A tryptophan sits on a helix of our target, a DUF3775 domain-containing protein, with aromatic, polar and charged neighbours on the helices and loops around it. That is the surface we are looking at, and our binder is a nanobody. Every structure and binding outcome you will meet here is a computed prediction, and nothing comes from a laboratory measurement.

Here is the target: MLDISTYKIAQIILMARELDRAEGELRGFLENLTEEEAVSLVAVMWIGRDTFGPDELEDAKQTAREEASSPTADYLLGTPHLSDHLENGLDALGLSASDDEDDLVRGG

And here is the starting nanobody: QLQLVESGGGLVQAGGSMRLSCAASRNIRLYEMGWHRQAPGKQRELVAKIFRGRAKYADSVKGRFTISRDNTKNTVYLQMNSLKVEDTAVYYCAAIFVWGYGEYWGQGTQVTVSS

We number residues sequentially along each chain, so these are not standard antibody numbers. Each variant makes one swap in the current lead, the best design so far, and is compared with it. CDR1, CDR2 and CDR3 are the nanobody's binding loops.

## Variant 1: K49R

Introducing K49R into the binder decreases its predicted affinity for the target. This CDR2 swap keeps the positive charge but puts it on a broader group. Neither the start nor the variant settles into a reliable pose, so we have no contacts to explain the result. The start remains the current lead.

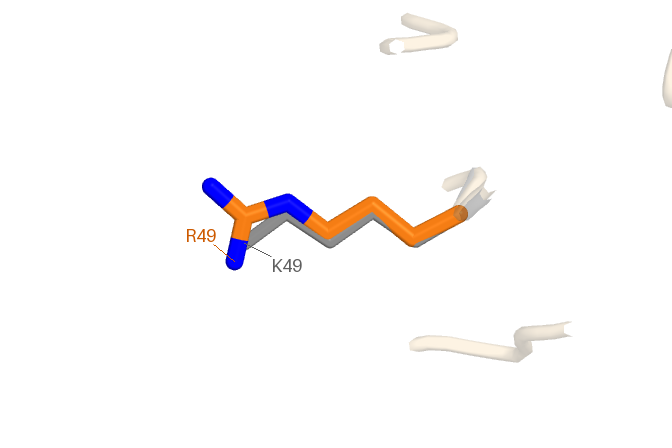
K49R, with the old binder laid onto the new pose, the old side chain gray and the new one orange; target residues, blue in close-ups, are too distant to appear here. In every panel, a dashed line is a polar contact in that particular model; the text counts only contacts that most of the models share.

## Variant 2: I96R

The I96R variant's predicted affinity for the target increases greatly. With isoleucine at this CDR3 position, the binder cannot be placed reliably. With arginine it can, and the new side chain lies against the target's R49.

Notice that this brings like charges together. Arginines can stack their flat ends, which may offset the repulsion, but the contact alone hardly explains so large a gain. We carry I96R forward.

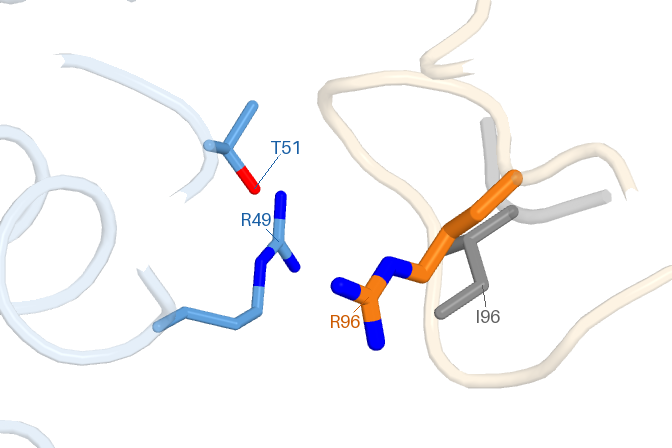
I96R beside target residues R49 and T51.

## Variant 3: W99T

For W99T, the computed consequence for complex formation is a large loss. In the current lead, this CDR3 tryptophan nestles among the target's V42, W46, A64, A68, S69 and Y75, and hydrogen-bonds to its S70. With threonine, no convincing pose emerges. Presumably such a small side chain cannot fill the largely nonpolar space that the indole ring occupies. We keep the tryptophan.

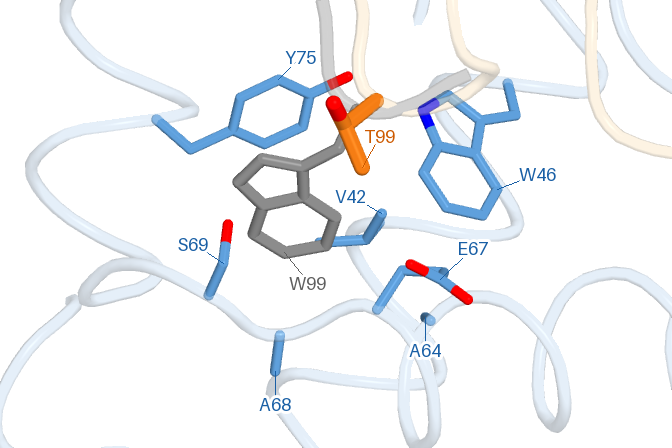
W99T among target residues including V42, W46, A64 and Y75.

## Variant 4: F51H

The modelled interaction between the target and the F51H variant suffers badly. The binder's F51, in CDR2, rests on T51 and F52 in a target loop, whereas with histidine the binder's placement becomes uncertain. Histidine is still a flat ring, but it is smaller and more polar, which suggests that this spot needs a hydrophobic face. Phenylalanine stays.

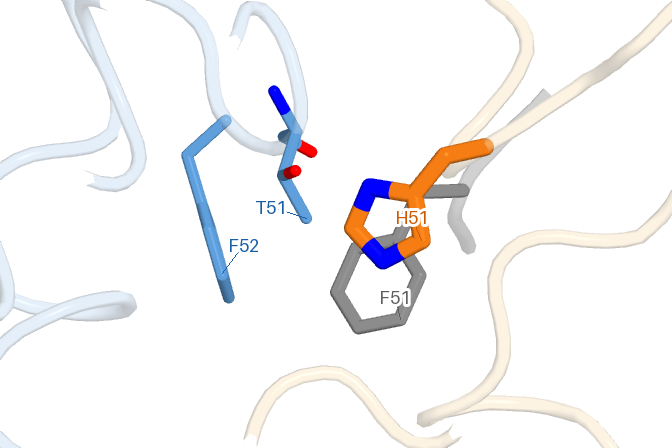
F51H next to the target's T51 and F52.

## Variant 5: G100W

Carrying G100W, the binder is severely impaired in predicted binding relative to the current lead. This CDR3 glycine uses its backbone to hydrogen-bond with the target's R49 and Y75, and the tryptophan version has no dependable pose. Where the backbone comes this close, there may be no room for a bulky ring, or the loop may need glycine's freedom to bend. We leave the glycine in place.

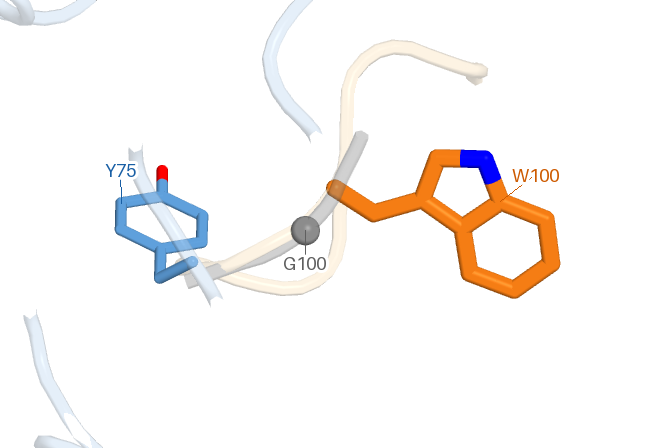
G100W with the target's Y75.

## Variant 6: R52Y

With R52Y, the binder is now expected to bind the target far less readily. The CDR2 arginine hydrogen-bonds to the target's T63, while the tyrosine instead leans on the target's R49 and hydrogen-bonds to its T51. Those new contacts belong to a different pose of the binder, so we are probably seeing a poorer arrangement overall. The current lead keeps its arginine.

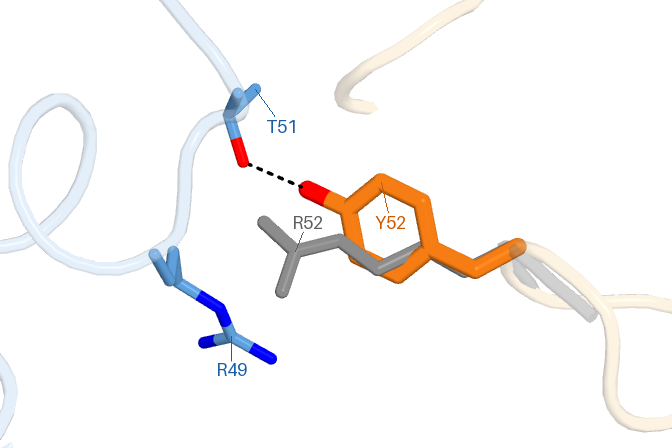
R52Y near target residues R49 and T51, with the old binder laid onto the new pose.

## Variant 7: V98G

Introducing V98G sharply decreases the binder's computed affinity. This CDR3 valine fits against the target's W46, F52 and T63, while its backbone hydrogen-bonds to the target's W46, R49 and Y75. Glycine could in principle make the same backbone bonds, yet the complex is no longer well defined. The valine probably both covers nonpolar surface and steadies the loop, and we retain it.

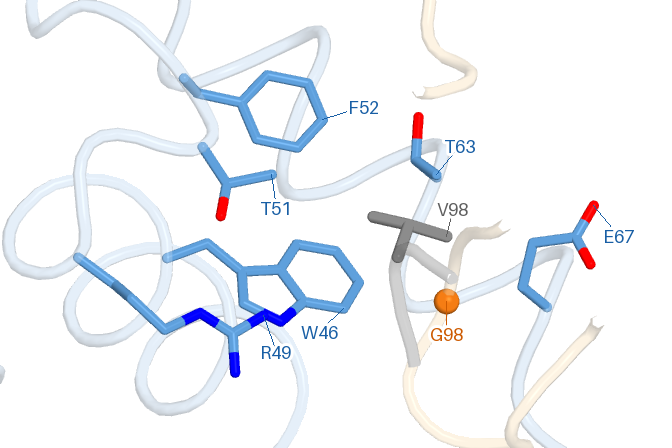
V98G amid target residues including W46, R49, F52 and T63.

## Variant 8: K56H

The K56H variant's predicted affinity decreases. The CDR2 lysine lies along the target's D50 and forms a salt bridge with it. Histidine, shorter and mostly uncharged, only grazes that aspartate.

CDR3 changes too: the binder's V98 loses touch with target F52, and its G100 loses backbone hydrogen bonds to target R49 and Y75. The salt bridge may therefore help seat the whole binder. Lysine stays.

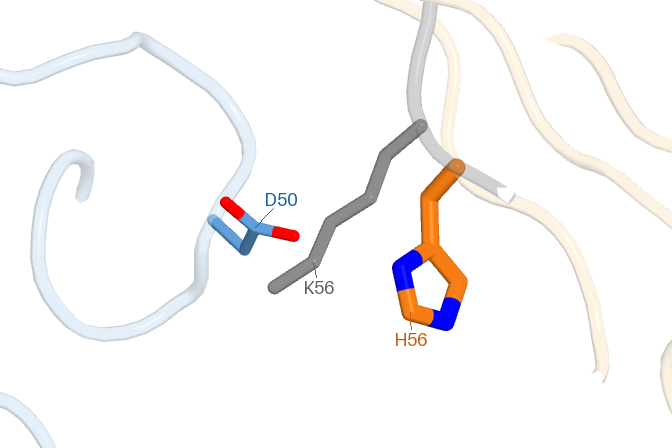
K56H alongside the target's D50.

## Variant 9: Y101D

Y101D brings a large loss in predicted complex formation. The CDR3 tyrosine lies over the target's Y75 and G78, and with aspartate we get no trustworthy pose. The swap removes a broad ring and adds a negative charge, which is costly to shield from water, so either could contribute. The current lead is unchanged.

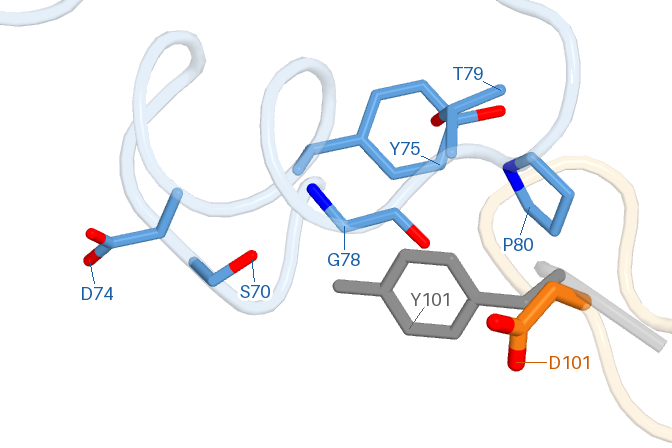
Y101D with target residues including D74, Y75, G78 and T79.

## Variant 10: R96Q

The computed interaction between the target and the R96Q variant suffers. Glutamine still touches the target's R49 from CDR3, and it removes the pairing of like charges, so simple electrostatics would point the other way. Arginine has now outperformed both isoleucine and glutamine, perhaps through its reach and broad stacking surface, although the contacts do not settle that. We hold on to it.

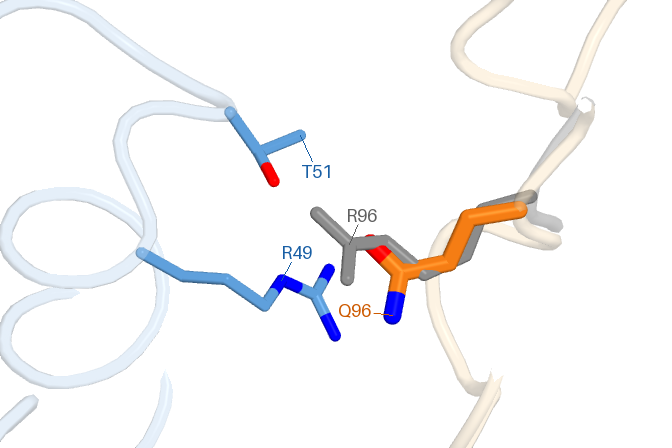
R96Q facing the target's R49 and T51.

## Variant 11: K49W

Carrying K49W, the binder is heavily impaired in modelled binding. In the current lead, this CDR2 lysine sits against the target's D50, forms a salt bridge with it, and hydrogen-bonds to the target backbone at R49 and D50. Tryptophan leaves the binder without a clear placement, plausibly because a big neutral ring cannot replace a compact charged tip. We keep the lysine again.

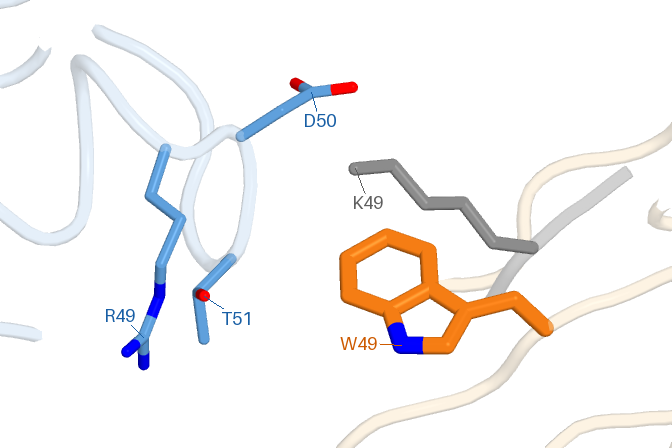
K49W by target residues R49, D50 and T51.

## Variant 12: R54Y

With R54Y, the binder is now predicted to bind the target more readily. The CDR2 arginine makes a salt bridge to the target's D50, hydrogen-bonds to that residue's backbone and touches target G53. Tyrosine gives up the polar bonds and spreads across the target's D50, F52 and G53.

Elsewhere, binder V98 parts from target F52, and binder G100 loses its backbone bond to target R49. Covering this loop with a ring apparently outweighs those losses. R54Y joins I96R in the current lead.

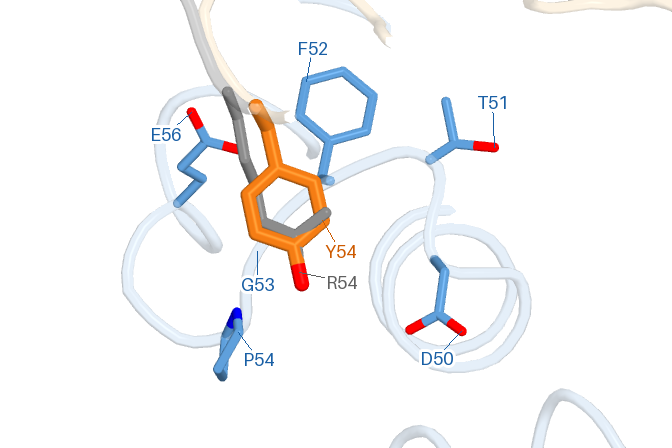
R54Y with target residues including D50, F52, G53 and P54.

## Variant 13: Y101N

Introducing Y101N increases the binder's predicted affinity. Where the CDR3 tyrosine simply rests on the target's Y75 and G78, asparagine hydrogen-bonds to their backbones. It also stays against Y75 and reaches target T79, which it both touches and hydrogen-bonds.

Meanwhile, binder Y54 picks up target P54 and binder W99 gains a bond to the backbone of target S70, though binder G100 loses its bond to target Y75. Asparagine is about the size of aspartate, so charge now looks the likelier trouble with Y101D, bearing in mind that it was made on an earlier lead. We carry Y101N forward.

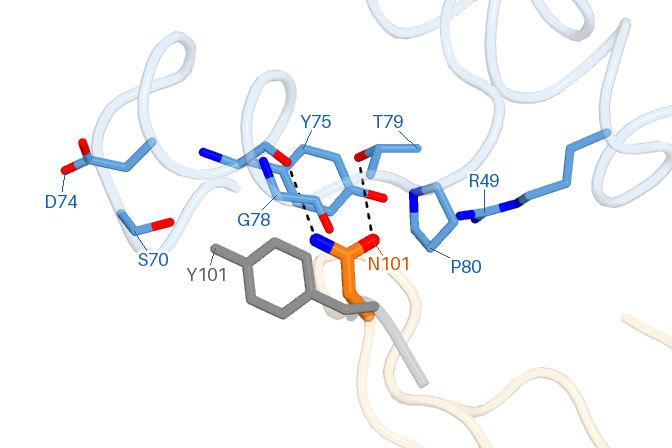
Y101N among target residues including S70, Y75, G78 and T79.

## Variant 14: N101L

The N101L variant's computed affinity is roughly maintained. Leucine cannot make asparagine's side-chain hydrogen bonds, but it fits against the same target residues, Y75, G78 and T79. Nonpolar contact seems able to stand in for polar bonding here. With no clear advantage to the swap, the current lead keeps asparagine.

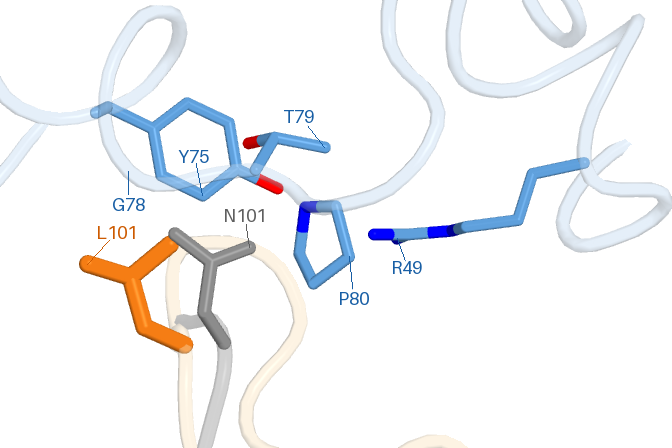
N101L beside target residues including Y75, G78 and T79.

## Variant 15: F51N

For F51N, the predicted consequence for complex formation is a steep loss. Asparagine still touches the target's T51 and adds a hydrogen bond to its backbone, but phenylalanine's contact with target F52 is gone. Next door in CDR2, the binder's R52 moves onto F52 and lets go of target T63. Together with the histidine result, this suggests that polar groups are poor substitutes for the hydrophobic ring. Phenylalanine stays.

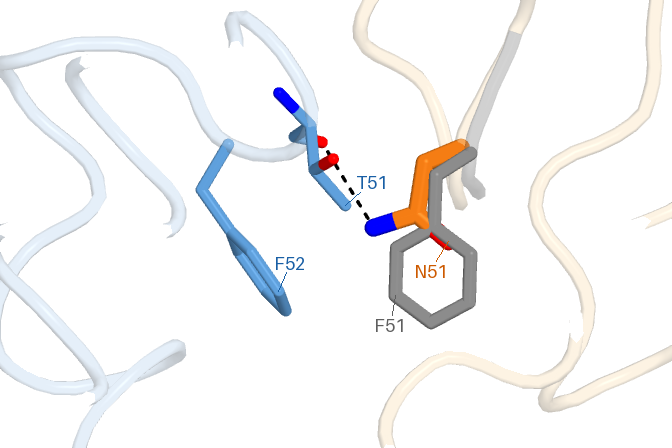
F51N with the target's T51 and F52.

## Variant 16: N101T

The modelled interaction between the target and the N101T variant suffers. Threonine touches the target's Y75 and G78, but it loses asparagine's hydrogen bonds and misses target T79. The binder's W99 also loses its bond to the backbone of target S70.

Asparagine and leucine both contact T79, while tyrosine and threonine do not, so reaching it with a neutral side chain may be what matters. We keep asparagine.

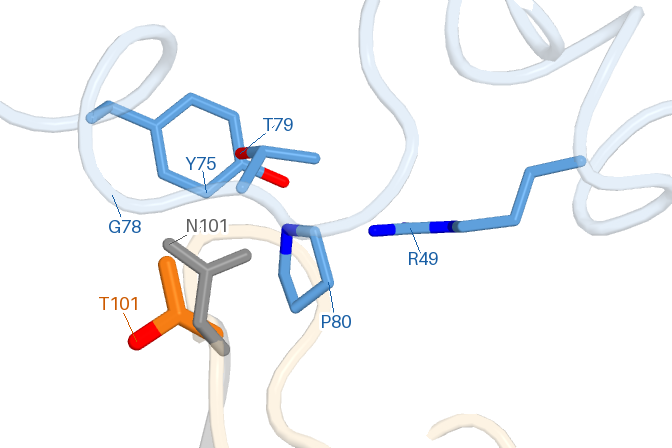
N101T near target residues including Y75, G78 and T79.

## What this target wants

Our best design carries I96R, R54Y and Y101N. It is predicted to bind far better than the start, with a confidently modelled interface.

Here is its sequence: QLQLVESGGGLVQAGGSMRLSCAASRNIRLYEMGWHRQAPGKQRELVAKIFRGYAKYADSVKGRFTISRDNTKNTVYLQMNSLKVEDTAVYYCAARFVWGNGEYWGQGTQVTVSS

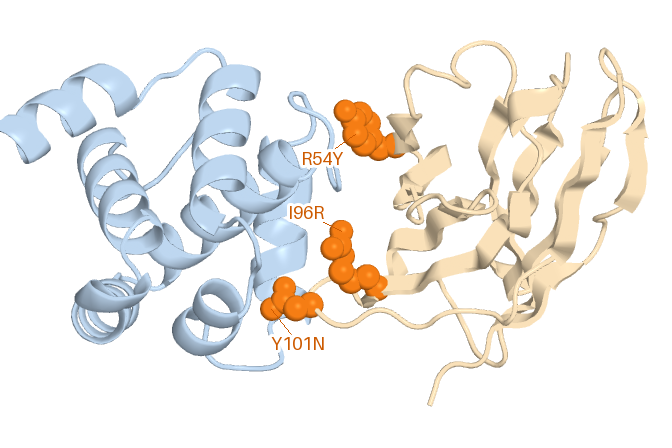
The whole final complex, with the target pale blue, the binder pale orange and the side chains from I96R, R54Y and Y101N as orange spheres.

In the binder's CDR3, the predictions favor tryptophan at 99 and valine at 98, both against the target's W46, followed by glycine at 100. They favor arginine at 96, despite the target's nearby R49. At 101, they favor a neutral, medium-sized side chain that reaches target T79, either asparagine or leucine.

In CDR2, they favor lysines at 49 and 56 around the target's D50, and arginine at 52 bonding to target T63. Aromatic rings, phenylalanine at 51 and tyrosine at 54, cover the target loop around F52. In CDR1, binder L30 and E32 meet target E67 and T51 respectively, but no variant tests their importance.

The predictions disfavor shrinking binder positions 98 or 99, putting tryptophan at 49 or 100, or making 51 polar. They also go against arginine at 49, tyrosine at 52, histidine at 56, and aspartate or threonine at 101. So judge each contact in its setting: here, the best predicted binder gives up a salt bridge for an aromatic ring and places one arginine beside another.